# Designing a nanobody against a Pseudomonas RidA protein

Our target is a RidA family protein from an unclassified Pseudomonas.

Target sequence: MILPAGSTRARANDLEGDTASQTRETLRNIESLLAQAGTDKARILSATIYLRDIATDFAAMNGVCDEWLPLGSAPARATVQATLCDPRMRVEISVIAAANA

Starting nanobody, numbered sequentially along the chain: QVQLQESGGGLVQPGGSLRLSCAASGSIGRFLGMGWYRQTPGNQRELVATIGSNDSAYYADSLKGRFTISRENAENTVYLQMNSLKPEDTAIYYCKYVLFVGAVIERGYWGQGTQVTVSS

In silico complex, binder last:
């Protein structure tokens, strides 16, 4: 059985904030994009996290994400260190979510 | 796989201190990060502190200055030092350990939780 799924990718608009602040805004943007697509964060199937510097950024990113998804059924997640296109950008997140039928 | 053993919880008077520990054993992959979280009945689990592989730490704003997260690489153990405890700190405290499985896939493990009770 193939479930309908869509992907969305977001980052913070305010790049002056620290990793936690950028993660919060990124997740708010993802929520908005999922809502526009008729779905929500409970239907996320997988996530790819792009961090400028895993050693520096993971703790804050992970803490914010864990607050955002309070259930024990977190999606499969991959985390990659990447040179993001703006030196101030600390995090970018891509998700795949199931759509409503 | 990974086994987590939490300890250090208990009953303490307001103003007191506790030190929680979480020891990881078993098939320990490449350490990615760890965190302490807490939960009161009827509420969502909330962040307390996280720590990364270079000991970079992040704390919930309301807890700054009272709690310190640290880790001991050689023992695969993370700690939460809790000072100046208040009744509102009463909760079940959970540790979460995150490591890579393979190259980039994360795997998170939760502890069983340890009760911290702050009462006069």
């Amino acid at each position: 059985m193939i479930l309908p799924a869509g992907s969305t990718r977001a980052r913070a608009n305010d790049l002056e904030g620290d990793t936690a602040s950028q993660t919060r805004e990124t997740l708010r943007n993802i929520e908005s994009l999922l809502a526009q697509a008729g779905t929500d964060k409970a239907r996320i199937l997988s996530a790819t996290i792009y961090l400028r510097d895993i050693a520096t950024d993971f703790a804050a990113m992970n803490g914010v994400c864990d607050e955002w998804l309070p259930l024990g059924s977190a999606p499969a997640r991959a985390t990659v260190q990447a040179t993001l296109c703006d030196p101030r950008m600390r995090v970018e997140i891509s998700v795949i979510a199931a759509a409503n039928a | 796989q990974v086994q987590l053993q939490e300890s250090g919880g208990g009953l303490v008077q307001p103003g007191g201190s506790l030190r929680l520990s979480c020891a990881a054993s078993g098939s320990i992959g490449r350490f990615l990060g760890m965190g302490w979280y807490r939960q009161t009945p009827g509420n969502q689990r909330e962040l307390v502190a996280t720590i990364g592989s270079n000991d970079s730490a992040y704390y919930a704003d309301s807890l700054k200055g009272r709690f310190t997260i640290s880790r001991e690489n050689a023992e695969n153990t993370v700690y939460l030092q809790m000072n100046s405890l208040k009744p509102e700190d009463t909760a079940i405290y959970y540790c979460k350990y995150v490591l890579f499985v393979g190259a980039v896939i994360e795997r998170g493990y939760w502890g069983q939780g340890t009760q911290v009770t702050v009462s006069s």

Every structure we discuss is computed, and every verdict on binding is a prediction from a modeled interface rather than a measurement.

## Design 1: F100S, V104Y

For this binder, F100S and V104Y are predicted to be roughly binding-neutral. In CDR3, serine gives up Phe100's faint contact with target Ile54 and Thr79. Val104 packs on target Ala78 and Val80 and makes a backbone hydrogen bond with Thr79, whereas tyrosine only brushes that strand. New contacts with the target's helices may compensate. The starting sequence remains our template, the best so far.

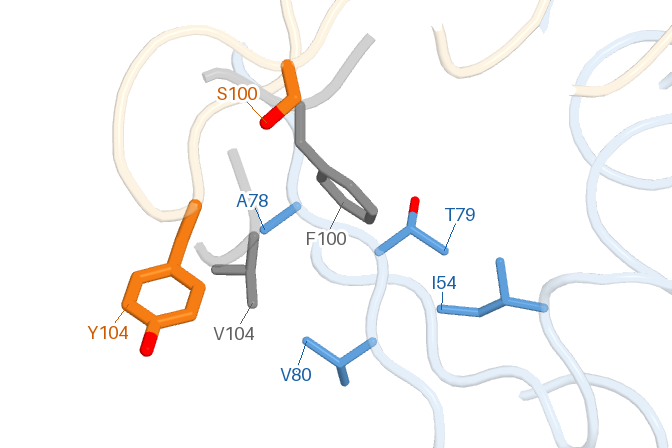
V104Y and F100S near target Ile54, Ala78, Thr79 and Val80, with old side chains gray, new ones orange and target residues blue. Each close-up shows one of several predicted models, with close polar atoms joined by dashes; only those that persist from model to model count as bonds in the text.

## Design 2: T50D, G52N, N54D

Following T50D, G52N and N54D, we expect the binder to hold the target far less tightly. In the template, these CDR2 positions face a helix: Thr50 hydrogen-bonds to the backbone of target Ala59, Gly52 grazes that alanine, and Asn54 rests on target Ala55. The variant has no reliable pose. Perhaps these small nonpolar side chains make poor neighbors for charged aspartates.

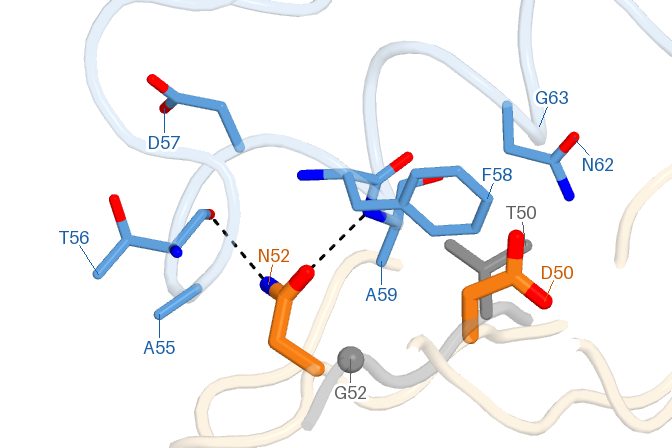
G52N and T50D beside target Ala55 through Ala59, Asn62 and Gly63.

## Design 3: L32F, S53G, E106G

L32F, S53G and E106G are expected to lower affinity sharply, and the model cannot place this binder with confidence. The template's Leu32, in CDR1, packs on target Phe58, while Ser53 hardly reaches the target. Glu106, in CDR3, makes a salt bridge with target Arg77 and a hydrogen bond with Thr79. Glycine has no side chain for that work, which makes it a plausible culprit.

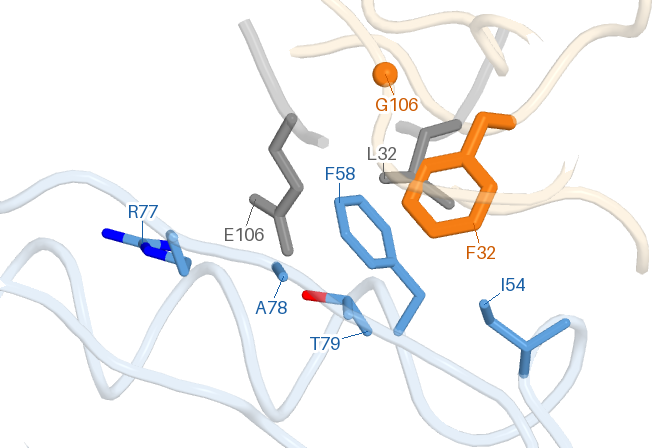
E106G and L32F with target Ile54, Phe58, Arg77, Ala78 and Thr79.

## Design 4: L32P, I51V, N54Y

The predicted consequence of L32P, I51V and N54Y for complex formation is a large loss. No dependable pose emerges, so we reason from the template. Proline constrains the backbone where Leu32 meets target Phe58, and tyrosine adds bulk where Asn54 meets target Ala55. Either could disturb the fit. Trimming the barely engaged Ile51 looks milder.

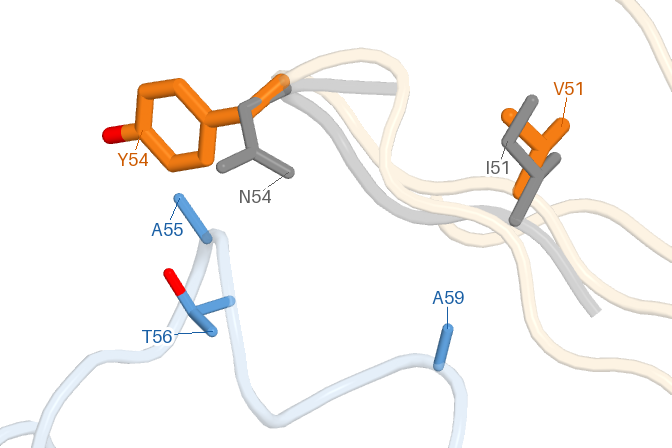
N54Y and I51V, laid onto the template's pose, near target Ala55, Thr56 and Ala59.

## Design 5: T50L, I51L, Y58F

For predicted binding, T50L, I51L and Y58F are about inconsequential. Leu50 trades threonine's hydrogen bond for packing across target Phe58, Ala59 and Asn62, while position 51 stays peripheral. Without its hydroxyl, the binder's ring at 58 loses a hydrogen bond to target Arg24, but it keeps Ala20 and Ala60 and extends over Ala59, Gly63 and Val64. Nonpolar contact seems able to replace polar contact here. We keep the template.

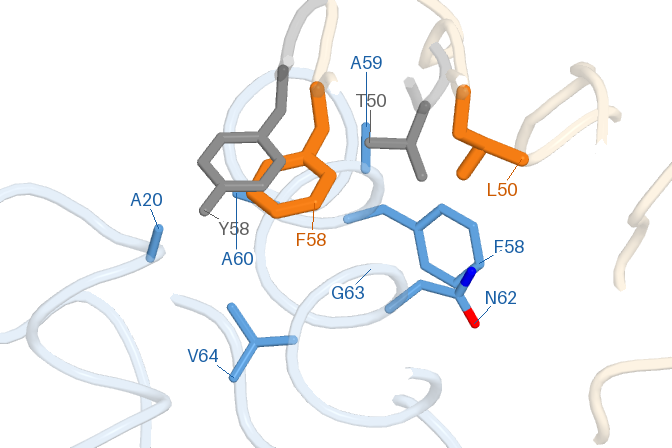
Y58F and T50L against target Ala20, Phe58, Ala59, Ala60, Asn62, Gly63 and Val64.

## Design 6: L32V, V98F, F100N

The variant with L32V, V98F and F100N is predicted to bind far less tightly than the template. The binder's Leu32 and Val98 both pack on target Phe58, and here one shrinks while the other grows. That may spoil the fit around the ring, although we have no trustworthy pose to check. Asparagine also replaces the lightly engaged Phe100.

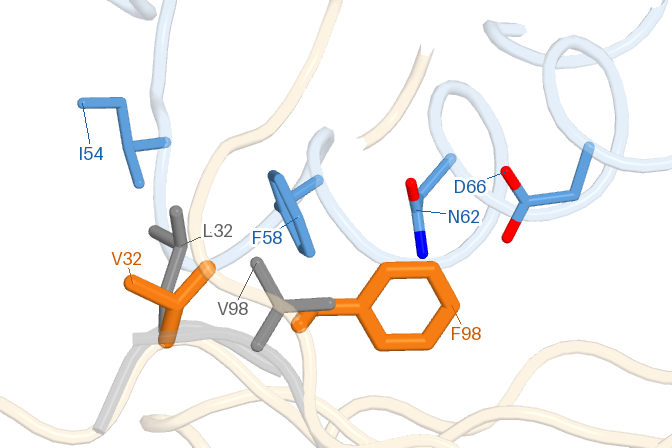
V98F and L32V, superimposed on the template's pose, with target Ile54, Phe58, Asn62 and Asp66.

## Design 7: A57H, I105E

For this binder, A57H and I105E are predicted to help binding. Yet neither His57 in CDR2 nor Glu105 in CDR3 touches the target steadily, and the old Ile105 only skims target Arg77 and Ala78. Elsewhere, framework Tyr37 and Leu47 gain packing on target Gly63 and Val64, while the binder's Thr50 and Val104 lose hydrogen bonds. These contacts offer no clear explanation. This becomes our template.

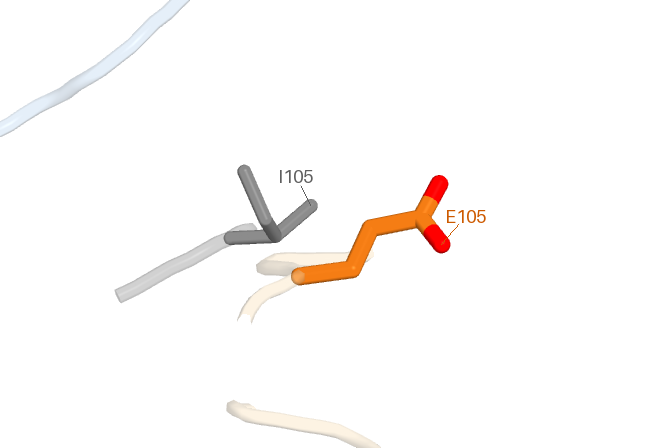
I105E, with the old binder laid onto the new pose and no target residue close enough to draw.

## Design 8: G33Q, N54S, S56R

With G33Q, N54S and S56R, the binder should, by prediction, hold on much more weakly. The template's Asn54 and Ser56 both hydrogen-bond to target Thr56, and Gly33 sits just off target Ala59. Long glutamine and arginine side chains may crowd this close approach, but the variant's placement is too uncertain to tell.

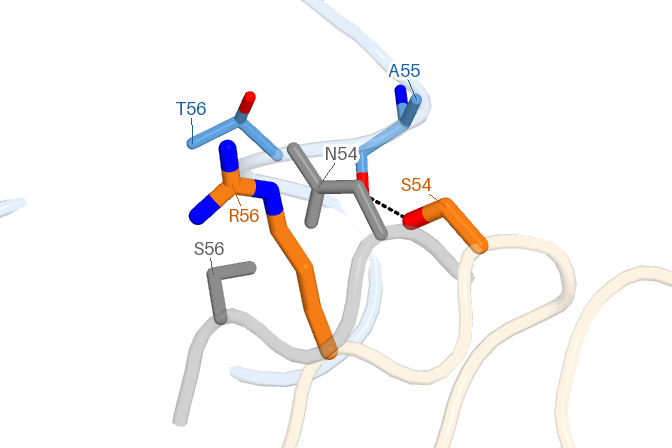
S56R and N54S next to target Ala55 and Thr56.

## Design 9: V104L, E106I

V104L and E106I are expected to lower affinity. Position 104 has no steady contact in this template or in the variant. Isoleucine at 106 still packs on target Phe58, but it cannot make glutamate's salt bridge to Arg77 or its hydrogen bond to Thr79. Losing those polar links is the likelier cause.

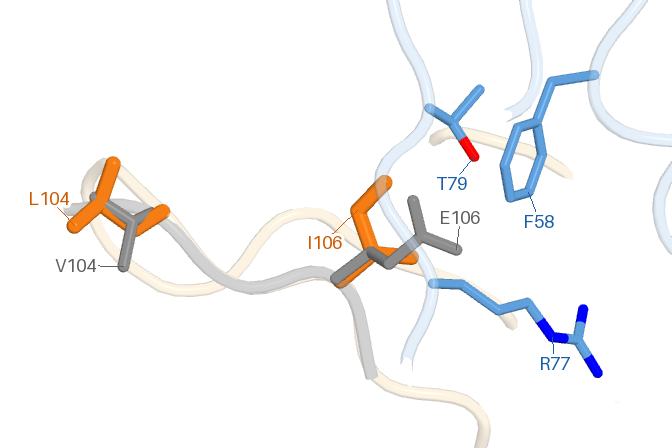
E106I and V104L with target Phe58, Arg77 and Thr79.

## Design 10: G33V, S56P, Y58N

G33V, S56P and Y58N bring a large predicted loss in complex formation, and the binder finds no convincing position. Asparagine removes the ring that lies on target Ala20 and presents a hydroxyl to Arg24. Proline removes the serine that hydrogen-bonds to target Thr56, and valine adds bulk near target Ala59. Any of these could contribute.

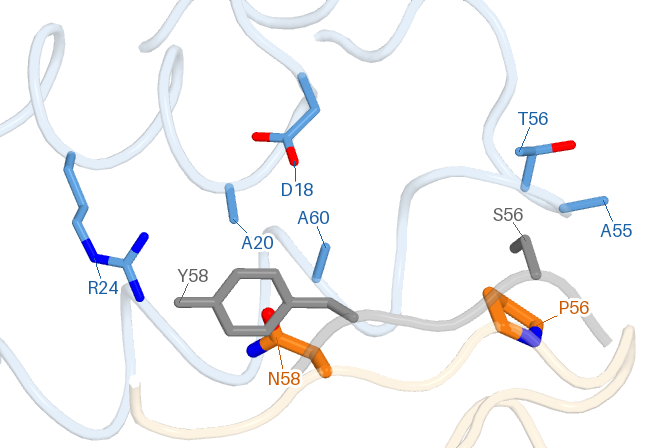
Y58N and S56P among target Asp18, Ala20, Arg24, Ala55, Thr56 and Ala60.

## Design 11: G29S, F31L, F100Y

For binding to the target, G29S, F31L and F100Y are predicted to be beneficial. The CDR1 positions make no lasting contact before or after. Neither does Phe100, but tyrosine adds a hydroxyl and hydrogen-bonds to the backbone of target Thr79. The pose also shifts: Thr50 regains its bond to target Ala59, Tyr58 packs more widely, and some framework contacts go. The new bond is a reasonable explanation, though not an isolated one. We carry all three mutations into the template.

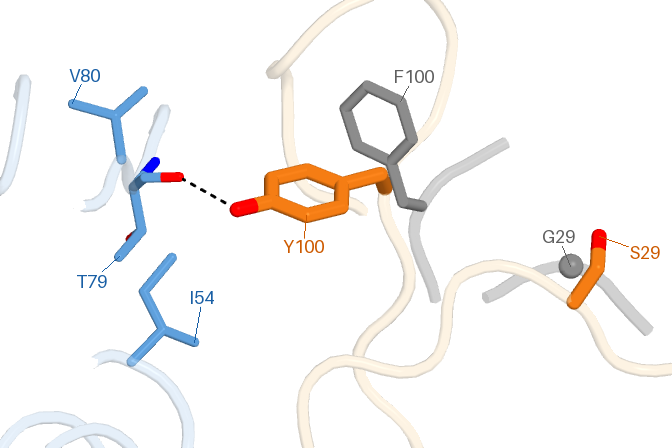
F100Y and G29S, with the old binder laid onto the new pose, and target Ile54, Thr79 and Val80.

## Design 12: T50A, G52L, Y58R

The complex with the T50A, G52L and Y58R variant is modeled as far weaker than the template's, with no well-defined pose. Tyr58 now covers target Ala20, Ala60, Gly63 and Val64 and hydrogen-bonds to Arg24 and Glu67. Arginine lacks that ring and could repel Arg24. Beside target Ala59, alanine removes Thr50's hydroxyl and leucine may be too large for Gly52's place.

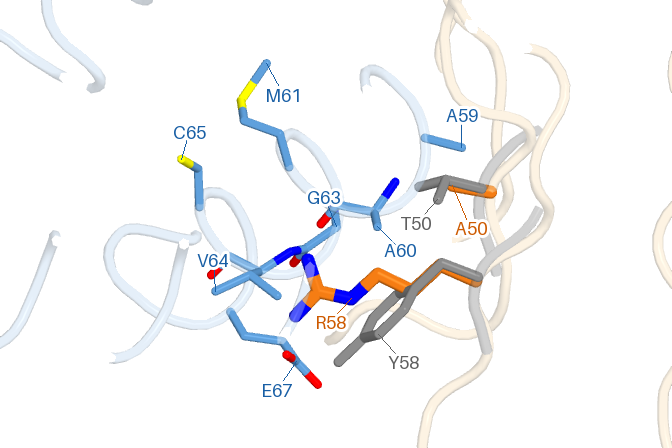
Y58R and T50A, laid onto the template's pose, near target Ala59, Ala60, Met61, Gly63, Val64, Cys65 and Glu67.

## Design 13: H57A, Y100F

For this binder, H57A and Y100F are predicted to hinder binding severely. Both restore starting residues. His57 only grazes target Ala59, and alanine makes no steady contact. Phe100 loses the hydrogen bond to target Thr79 and merely brushes that residue and Ile54. This supports a role for the tyrosine hydroxyl, but histidine may matter too.

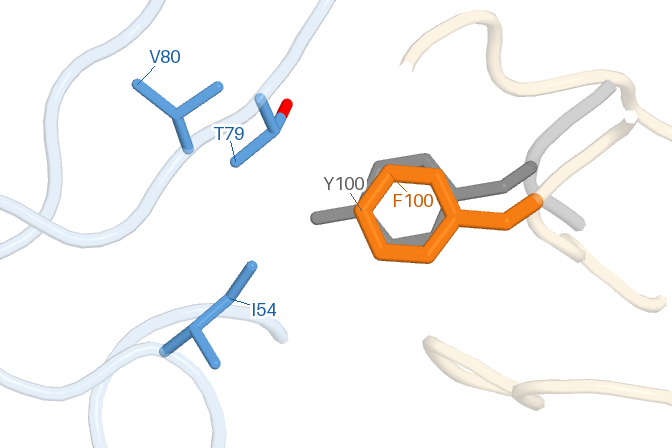
Y100F beside target Ile54, Thr79 and Val80.

## Design 14: G33D, S53A, N54L

Following G33D, S53A and N54L, we predict much looser binding, and the docking is unreliable. The template's Asn54 hydrogen-bonds to the backbone of target Ala55, which a leucine side chain cannot do. Aspartate at 33 would put a charge near the nonpolar target Phe58. Ser53 has little contact to lose, so we suspect the other two.

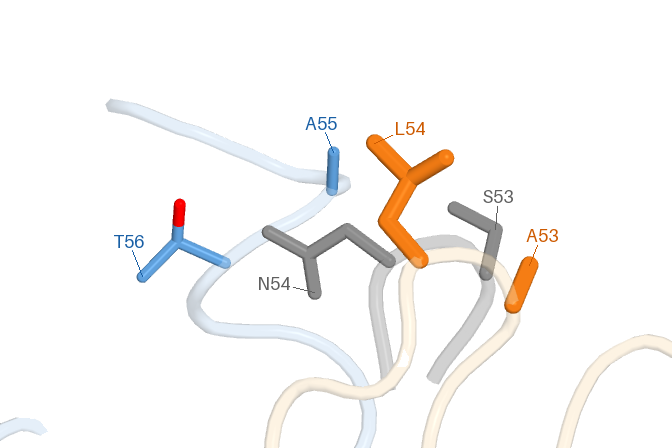
N54L and S53A near target Ala55 and Thr56.

## Design 15: L32V, E106Y

L32V and E106Y are expected to reduce affinity greatly. Val32 still packs on target Phe58, and Tyr106 packs on Phe58 and Thr79. But the salt bridge to target Arg77 disappears, along with Glu106's hydrogen bonds to Arg77 and Thr79, and the pose shifts. As with isoleucine, packing at 106 seems a poor substitute for the acid.

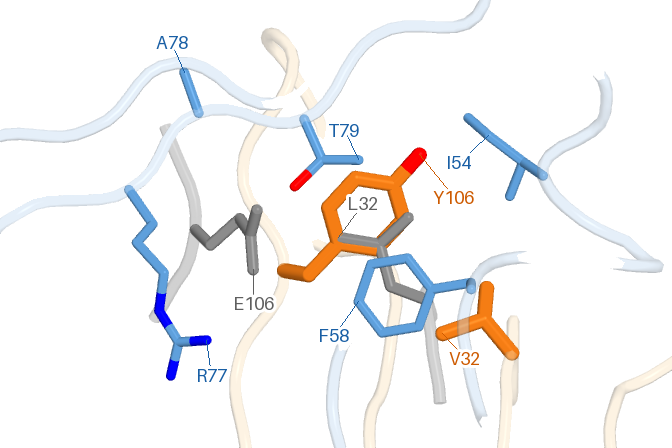
E106Y and L32V with target Ile54, Phe58, Arg77, Ala78 and Thr79.

## Design 16: I28L, D55G, L99D

The computed effect of I28L, D55G and L99D on complex formation is a gain. These positions lie in CDR1, CDR2 and CDR3, respectively, and none holds a steady contact before or after. Glu106 does gain packing on target Thr79. The loops may settle differently, but the contacts leave the cause open. This is our new template.

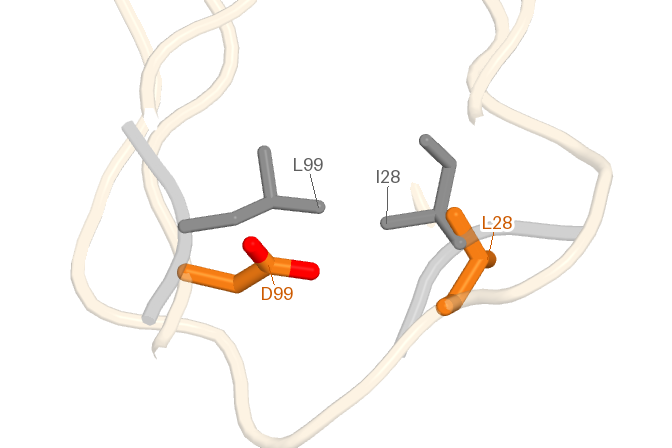
I28L and L99D, with no target residue near enough to show.

## Design 17: G33Y, G52A, Y58L

G33Y, G52A and Y58L are predicted to be very harmful to binding, and no credible arrangement results. Both glycines sit close to the target helix, Gly33 by Phe58 and Gly52 by Ala55 and Ala59, so added side chains may not fit. Leucine at 58 stays nonpolar but gives up the flat ring and the hydrogen bonds to target Arg24 and Glu67.

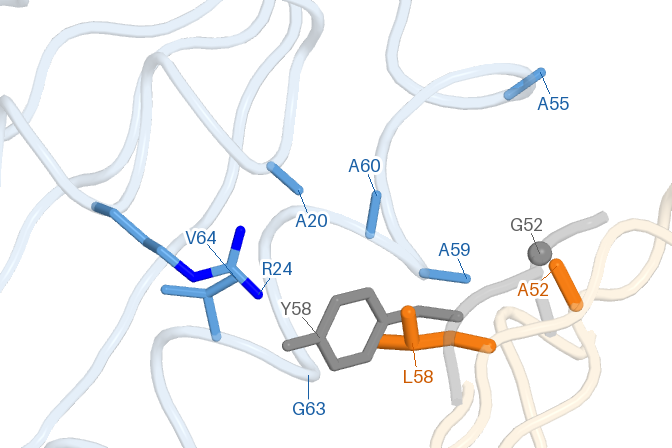
Y58L and G52A with target Ala20, Arg24, Ala55, Ala59, Ala60, Gly63 and Val64.

## Design 18: N54R, Y100D, V104E

The N54R, Y100D and V104E variant is expected to bind much less tightly than the template. Arg54 keeps asparagine's packing on target Ala55 but loses its hydrogen bond to Thr56. Asp100 loses the bond to target Thr79. Val104, which in this template again packs on target Ala78 and Val80 and pairs with Thr79's backbone, becomes a glutamate with no steady contact. New hydrogen bonds elsewhere apparently cannot repay this weakened grip on the strand.

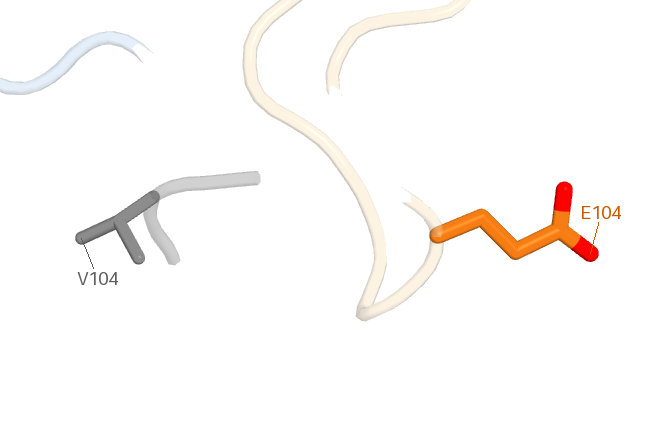
V104E, with the old binder laid onto the new pose and no target residue within drawing range.

## What this target wants

Our best is design 16, which carries I28L, G29S, F31L, D55G, A57H, L99D, F100Y and I105E. It is predicted to bind far better than the start, with moderate confidence in the modeled interface.

Final sequence: QVQLQESGGGLVQPGGSLRLSCAASGSLSRLLGMGWYRQTPGNQRELVATIGSNGSHYYADSLKGRFTISRENAENTVYLQMNSLKPEDTAIYYCKYVDYVGAVEERGYWGQGTQVTVSS

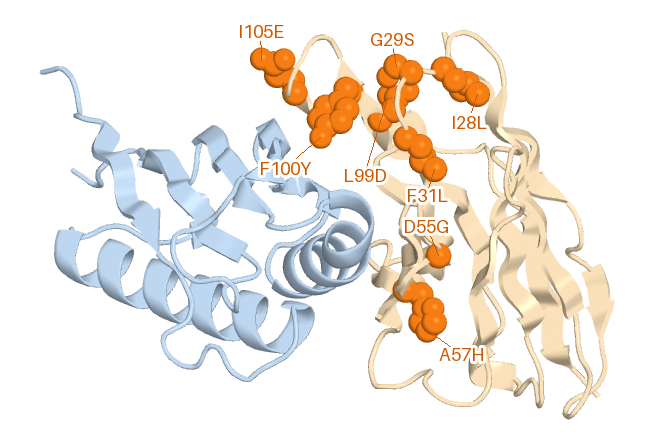
The whole final complex, with the target pale blue, the binder pale orange and side chains that differ from the start as orange spheres.

The predictions favor a binder that holds both the target's helices and its strand from Arg77 to Val80. On the strand, they favor glutamate at binder position 106, paired with Arg77 and Thr79, and tyrosine at 100, reaching Thr79's backbone. Val104 adds packing, though tyrosine there is tolerated in an early design.

On the helices, they favor an aromatic ring at binder position 58, threonine or leucine at 50, and small polar residues at 54 and 56. The binder's Leu32 and Val98 give target Phe58 nonpolar partners, while framework Tyr37 and Leu47 meet target Asp66 and Glu67.

The predictions disfavor replacing the binder's Glu106 or Asn54, losing its ring at 58, or adding side chains at Gly33 and Gly52. Because every design changes several residues together, these are patterns rather than isolated effects. And since most retained mutations make no steady contact, the loop positions around the interface deserve attention too.